# Tuning a minibinder against a Nocardia Sigma 54 modulation/S30EA domain protein

The target was the Sigma 54 modulation/S30EA ribosomal protein C-terminal domain-containing protein from Nocardia, or possibly one domain of it.

Target sequence: MVVAGAVPAWEIERAEQVIEQILDRHRAGGVARVRMTRLRSPFGPILVQIDHDLDGRVRTQVAAPSGAAVTAAATRLDRHLQRLDGFTALRWWSEPGRPPLACPSETRPILRRKDIRPRHCDPRAAVAAMDRMDYDAHLFIDSESGQDAVVYWAGPRGVALARRRGTYPARAHGDAPLHIDPRKIRTLTDTDAAVLLCERGLPFLFFSDPVHRRGRLLYRRYDGDLGLLVPNSAPPAQ

Starting binder: KKYEDMSENEKNQYQQALSILIADEEPDKELFKFARKNPDKLSIDKLNKAIDSFYKTGKAAESLAKLLKGQ

Predicted complex (target, then binder):
């Protein structure tokens, strides 16, 4: 257990007990790491992050008010492990406890920049990776088109796929239960992407950098500040 | 149902549905500004129908405008 900020001792103790019971029920062997973080203020929500090895890395994460955080994390962990075992209904929406999207606000800083090596995979594998890591959107290199691409949760329609250059031809995508986001992404600097995301209240923004012409993923962290994923692998073929 | 009367989950669904339509969409700022100010004139179901039309046509502003005209 790792704790950051003012988390009540009774919540920490309950989290240890409940999470262990759920992992045991699902026969989730190996090492599990739990982090509880008080976000932004002494009275803000508690972020619970659970990392464990279940035939590969799995992450469950949720933010909820103090007093409700352990129950929310337990419920989400139990449902997450059931999906990985039995293929239940996909998650459709971003987690509660993130800042509202519809509030025009001052530009937020990019607090964290991650240089990543995006996986080369098909869209179905990208959706599976997104679900295993409890991401709201997942940047990858689409093996079907050779493009930088993002899968994301699109509400009651399930999952959508966006490609850096758009879809061409629009009907060439496979038969997956994926909706095609047809848009060609904008070319933006990181600063302009942050302004656009904040001005429009977006949860994330998939955009192309002007220098290397690679897809980047700007997203809202649970604390409301921004994170940026930057590909550091060889660019895909044009 | 007014935005202020929505549950937190409903507010999240409304905002995320709207964000799908307004991401990277150029220029009809007044239409999208109207949509953000007037959640009682739009519903989650209407926004989801606009998203369906957008995924077929690629035209988010047109899809949203059709729903507002159907009031």
């Amino acid at each position: 257990m790792v704790v950051a900020g003012a988390v009540p001792a009774w919540e920490i103790e309950r989290a240890e007990q409940v999470i262990e019971q759920i992992l045991d029920r699902h026969r989730a062997g190996g090492v599990a790491r739990v982090r509880m973080t008080r976000l932004r203020s002494p009275f803000g929500p508690i972020l619970v992050q659970i990392d464990h090895d279940l035939d590969g890395r799995v992450r469950t994460q949720v933010a909820a008010p103090s007093g409700a955080a352990v129950t929310a994390a337990a419920t989400r962990l139990d449902r997450h492990l059931q999906r990985l075992d039995g293929f239940t209904a996909l998650r459709w929406w971003s987690e509660p406890g993130r800042p509202p999207l519809a509030c025009p606000s001052e530009t937020r800083p990019i607090l964290r920049r991650k240089d990543i090596r995006p996986r080369h995979c098909d869209p179905r594998a990208a959706v599976a990776a997104m679900d295993r890591m409890d991401y709201d959107a997942h940047l990858f290199i689409d093996s079907e088109s050779g493009q930088d691409a993002v899968v994301y949760w699109a509400g009651p329609r399930g999952v959508a796929l966006a490609r850096r250059r758009g879809t061409y031809p629009a009907r060439a995508h496979g038969d997956a239960p994926l909706h095609i986001d047809p848009r060609k992404i904008r070319t933006l600097t990181d600063t302009d992407a942050a302004v656009l995301l904040c001005e429009r209240g977006l949860p994330f923004l998939f955009f192309s950098d002007p220098v290397h012409r690679r897809g980047r993923l700007l997203y809202r962290r649970y604390d409301g500040d921004l994170g940026l994923l930057v590909p550091n692998s060889a660019p895909p073929a044009q | 149902k007014k935005y202020e009367d929505m549950s937190e989950n409903e507010k999240n669904q409304y905002q995320q549905a709207l964000s799908i339509l307004i991401a990277d969409e150029e220029p009809d700022k007044e239409l999208f500004k109207f949509a953000r100010k007037n959640p009682d004139k739009l519903s989650i179901d209407k926004l989801n129908k606009a998203i369906d039309s957008f995924y077929k046509t690629g035209k988010a502003a047109e899809s949203l405008a059709k729903l507002l005209k159907g009031q």

All structures and outcomes here were computed, and none was checked by experiment.

## Binder helices and the loop after helix 1

The first variant of the binder, p.Arg36Gln/p.Tyr55Met, had lower predicted affinity than the starting design. It removed a positive charge from helix 2 and an aromatic ring from helix 3. Neither sequence could be placed reliably on the target, so contacts could not explain the difference.

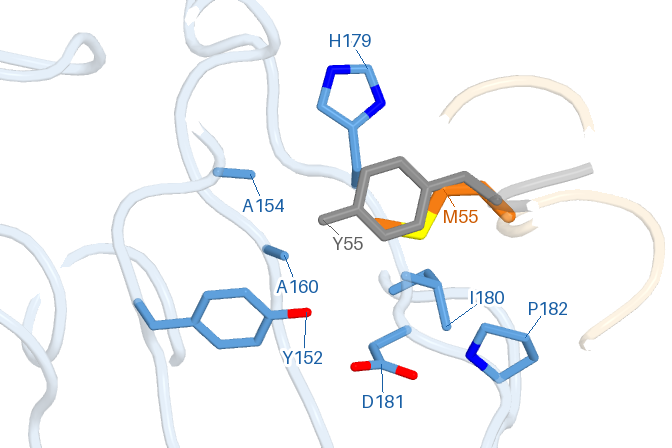
Binder p.Tyr55Met is shown with target Ala160, His179 and Asp181, with the old side chain gray, the new one orange and target residues blue. Each close-up shows one of several predicted models, with close polar atoms joined by dashes; only those that persist from model to model count as bonds in the text.

With p.Glu25Arg/p.Glu26Gly, predicted affinity was also lower. The binder loop traded its glutamates for a positive charge and a flexible glycine, but its position on the target remained uncertain.

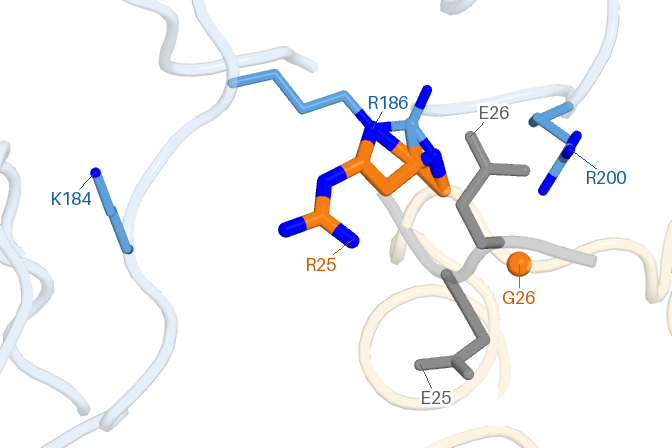
Binder p.Glu25Arg/p.Glu26Gly is shown with target Lys184, Arg186 and Arg200.

Next, p.Arg36Val/p.Ile51Arg lowered predicted affinity. Helix 2 received a β-branched residue, and helix 3 exchanged a hydrophobic side chain for a charged one. Again there was no dependable binding mode to interpret.

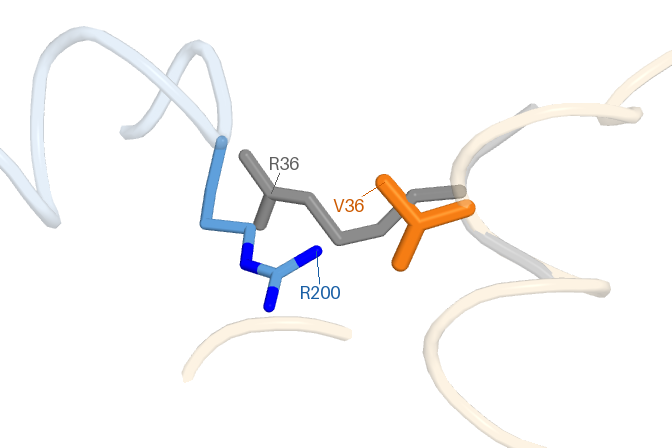
Binder p.Arg36Val appears with target Arg200, with the old binder superimposed on the new pose.

For p.Gln16Phe/p.Glu26His, predicted affinity was lower as well. Adding rings to helix 1 and the loop left the placement unresolved, and the starting design remained the parent sequence.

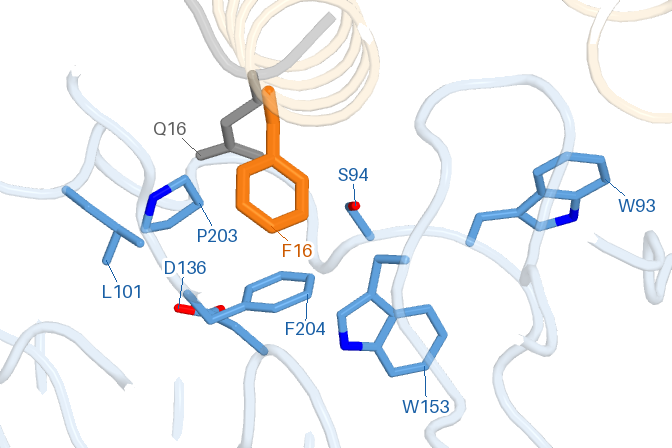
Binder p.Gln16Phe is shown with target Ser94, Asp136 and Trp153.

With p.Asn48Val/p.Tyr55Phe, the modelled interface improved, and this variant became the parent sequence. Helix 3 now had a defined position: binder Val48 rested on target Pro156, while binder Phe55 lay against target Arg157, Ala160, His179 and Asp181. Both changes removed polar groups, an amide and a hydroxyl, which plausibly made the helix easier to bury against proline and alanine. Because they arrived together, neither could take the credit alone.

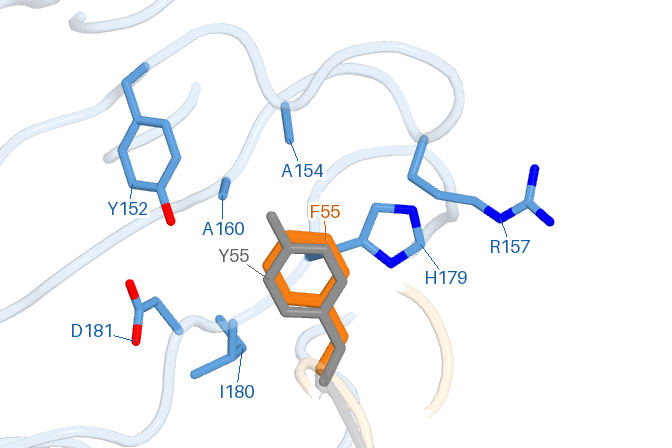
Binder p.Tyr55Phe is shown with target Arg157, Ala160, His179 and Asp181.

## The edges of the interface

Predicted affinity was higher with p.Phe32Ile/p.Gln71Asp, and both changes were carried forward. In helix 2, binder Phe32 had leaned on target Arg200, whereas the smaller Ile32 had no lasting partner. The binder's C-terminal residue 71 made no stable contact in either form, and binder Asn9 lost touch with target Pro96. These contacts did not account for the gain.

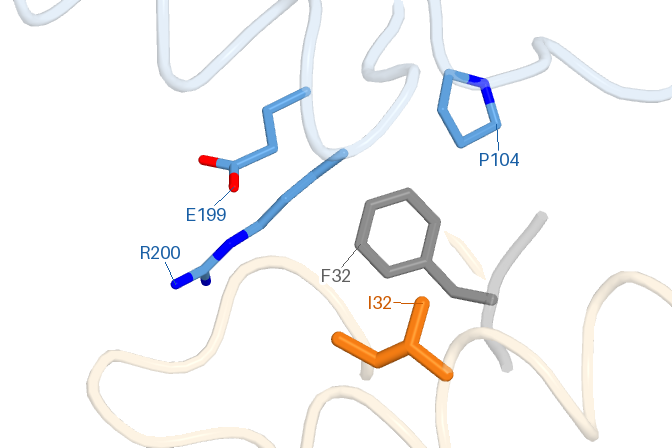
Binder p.Phe32Ile is shown with target Pro104, Glu199 and Arg200.

The single change p.Tyr14Gln improved the modelled interface and joined the parent sequence. Neither side chain at this helix 1 position engaged the target steadily, so the effect was probably indirect. Binder Asn9 returned to target Pro96, binder Ile32 reached target Arg200, and binder Pro27 exchanged its packing against that arginine for a backbone hydrogen bond. Meanwhile, binder Asn12 and Gln16 came away from target Pro96 and Trp153, respectively.

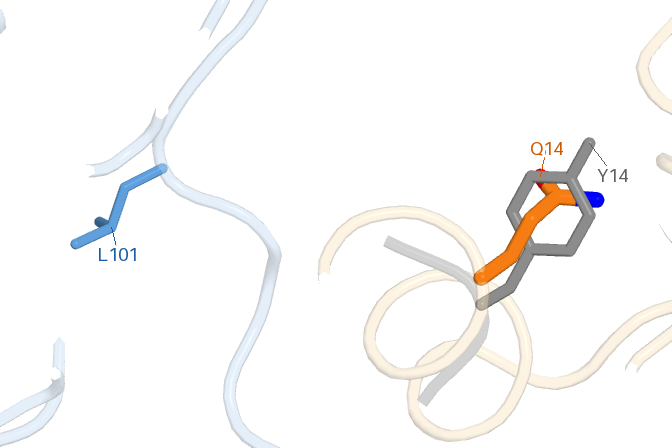
Binder p.Tyr14Gln is shown with target Leu101.

## Helices 1 and 3 around target Pro100 and Arg157

With p.Gln15Met/p.Phe55Arg, predicted affinity was far lower, and the binder could no longer be placed with confidence. In the parent sequence, Gln15 touched target Pro100 and hydrogen-bonded to the backbone of target Ala102, which a methionine side chain could hardly reproduce. Binder Phe55 had covered target Ala160 and the stretch from His179 to Pro182. Either loss could have contributed.

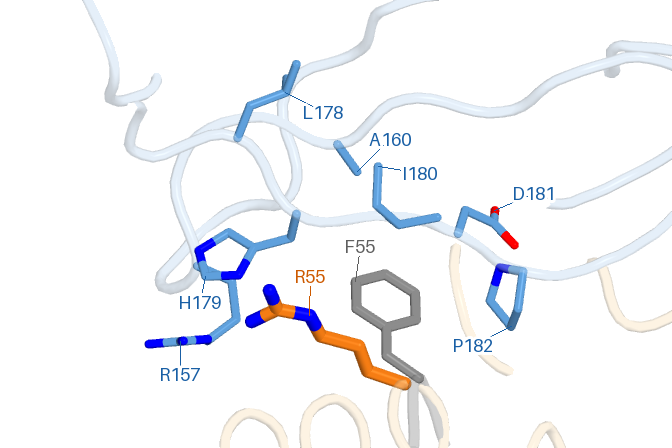
Binder p.Phe55Arg, superimposed on the parent sequence's pose, appears with target Ala160, His179, Asp181 and Pro182.

The modelled interface also deteriorated sharply with p.Ile44Asp/p.Asp52Glu, which left no reliable binding mode. Binder Ile44 had sat against target Pro156, a nonpolar ring with little to offer a carboxylate. Binder Asp52 had formed a salt bridge with target Arg157; glutamate kept the charge, but its extra length may have disturbed the geometry. The two effects could not be separated.

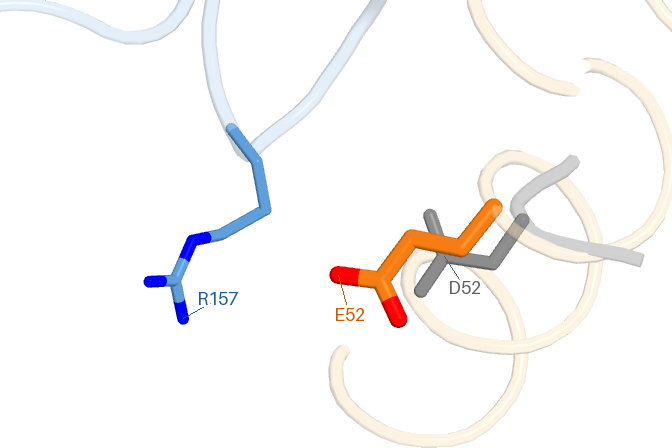
Binder p.Asp52Glu is shown with target Arg157.

## The binder loop and helix 1

On its own, p.Asp24Lys lowered predicted affinity. Binder Asp24 had made a backbone hydrogen bond to target Arg200. Lys24 instead formed a salt bridge with target Asp181 and a backbone hydrogen bond to target Arg183, while binder Glu26 gained salt bridges with target Arg186 and Arg200. However, binder Ile22 lost its backbone bond to target Arg200, and binder Ser19 and Glu25 left target Pro203 and Arg186, respectively. The charge reversal seemed to shift the loop, and the new ion pairs apparently did not repay that cost.

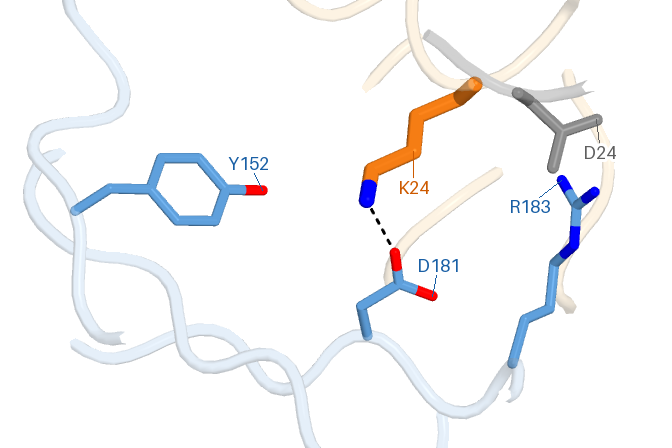
Binder p.Asp24Lys is shown with target Tyr152, Asp181 and Arg183.

Predicted affinity was essentially unchanged by p.Ser19Asn, so the parent sequence kept its serine. Binder Ser19 touched target Pro203, and the larger asparagine also reached target Leu202. A polar amide probably gained little from meeting those nonpolar side chains.

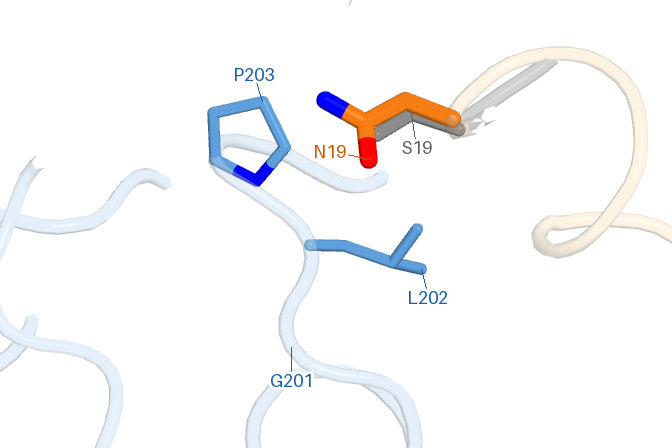
Binder p.Ser19Asn is shown with target Gly201, Leu202 and Pro203.

The variant p.Asn9Met/p.Glu25Gln left predicted affinity about level and was not adopted. Binder Met9 still lay on target Pro96 but lacked the asparagine's hydrogen bond to the backbone of target Gly97. Binder Gln25 stayed against target Arg186 and added a hydrogen bond to it, while binder Gln16 regained target Trp153. Gains and losses may have cancelled.

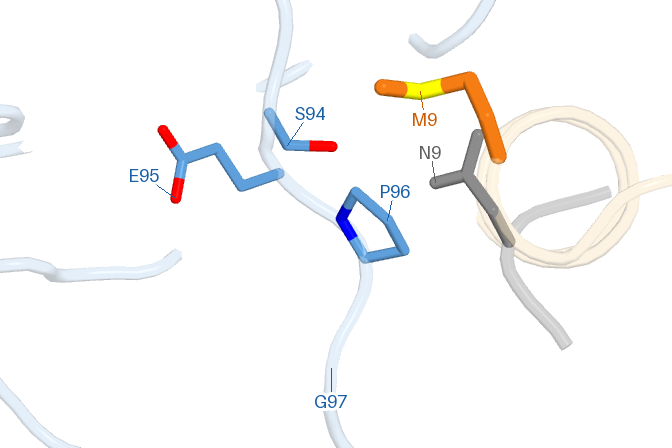
Binder p.Asn9Met is shown with target Pro96 and Gly97.

## The target patch around Ala160 and Asp181

With p.Gln13Leu/p.Phe55Arg, the modelled interface deteriorated greatly. Binder Leu13 kept the glutamine's contact with target Pro156 and added target Gly155. Binder Arg55, however, only grazed the patch that phenylalanine had covered, despite the acidic target Asp181 nearby, and binder Asp52 stopped packing against target Arg157. Both Arg55 variants fared very poorly, which made arginine the likely cause, although it was never tested alone.

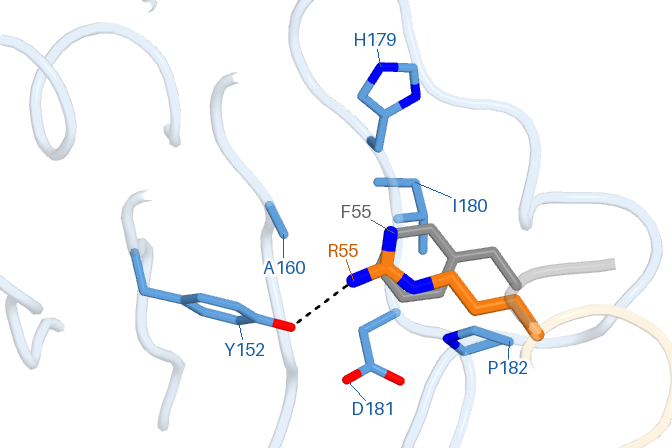
Binder p.Phe55Arg is shown with target Tyr152, Ala160 and Asp181.

Predicted affinity fell with p.Phe55Thr, which isolated this position. Binder Thr55 touched and hydrogen-bonded to target His179 but gave up target Ala160, Ile180, Asp181 and Pro182. Binder Asp52 again lost its packing against target Arg157. This suggested that broad coverage by a nonpolar ring was worth more here than a local hydrogen bond.

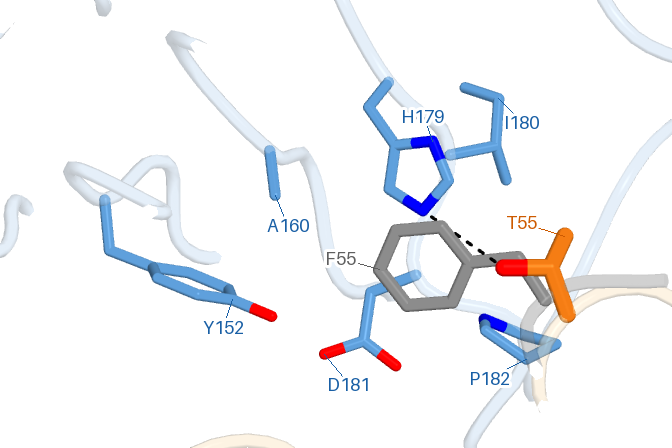
Binder p.Phe55Thr is shown with target Ala160, His179 and Pro182.

## Helix 1 and the target's proline-rich loop

The pair p.Gln16Arg/p.Pro27Val gave higher predicted affinity and entered the parent sequence. Binder Gln16 had hydrogen-bonded to target Ser94 and the backbone of target Gly155. The longer Arg16 lay against target Pro100, Trp153 and Gly155 and formed a salt bridge with target Asp136, perhaps outweighing repulsion from nearby target Arg98. Binder Val27 kept the proline's backbone hydrogen bond to target Arg200. The contacts changed mostly at binder position 16, but the valine could also have contributed.

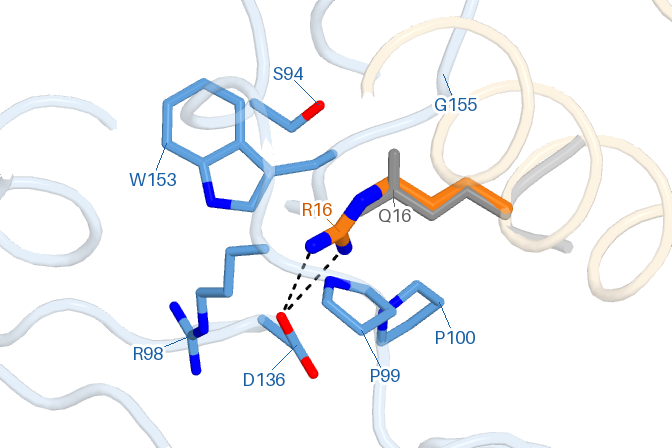
Binder p.Gln16Arg is shown with target Arg98, Pro100, Asp136 and Trp153.

With p.Asn12Phe/p.Ser19Glu, predicted affinity held roughly steady, and the parent sequence was retained. Binder Asn12 had touched target Arg98 and Pro99 and hydrogen-bonded to the Arg98 backbone; Phe12 lay along target Ser94, Glu95 and Pro96 instead. Binder Glu19 stayed on target Pro203. Binder Arg16 lost its salt bridge with target Asp136 but escaped target Arg98, touched target Phe204 and bonded to the backbone of target Trp153. Binder Ala23 gained a backbone bond to target Arg183, while binder Ile44 left target Pro156. The rearrangement looked like an even trade.

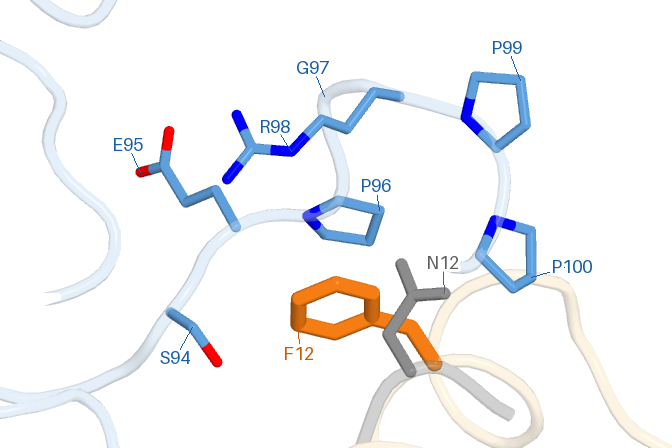
Binder p.Asn12Phe is shown with the target loop from Ser94 to Pro100.

## The whole interface

The best design overall carried p.Tyr14Gln/p.Gln16Arg/p.Pro27Val/p.Phe32Ile/p.Asn48Val/p.Tyr55Phe/p.Gln71Asp. Its interface was modelled with confidence, and its predicted affinity was far higher than at the start.

Final binder: KKYEDMSENEKNQQQRALSILIADEEVDKELIKFARKNPDKLSIDKLVKAIDSFFKTGKAAESLAKLLKGD

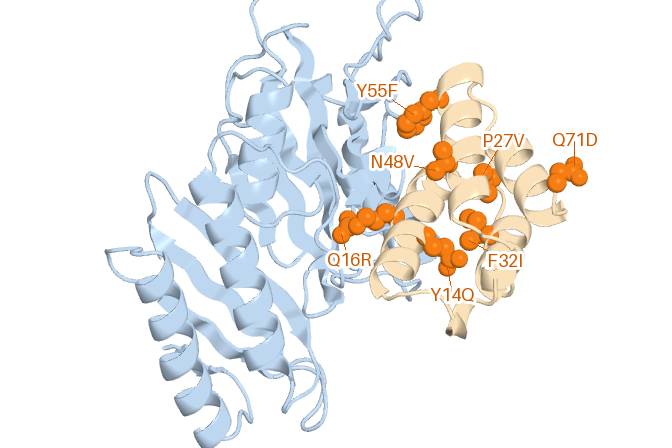
The final complex is shown with the target pale blue, the binder pale orange and side chains that differ from the start as orange spheres.

The predictions favored a largely nonpolar face on binder helix 3: Phe55 over target Ala160, Asp181 and Pro182, and Ile44 and Val48 on target Pro156, with binder Asp52 paired to target Arg157. On helix 1 they favored a long, positive side chain at position 16, introduced together with binder Val27, that reached target Trp153 and Asp136. Binder residues 22, 24 and 27 held target Arg200 through backbone hydrogen bonds, while the acidic binder Asp24 and Glu25 paired with target Arg183 and Arg186.

Binder positions 9, 12 and 19 tolerated the changes tried, without clear benefit. The predictions disfavored arginine or threonine at binder position 55, lysine at 24, and the combination of Asp44 with Glu52. A new hydrogen bond or salt bridge was no guarantee of higher predicted affinity when it displaced existing packing.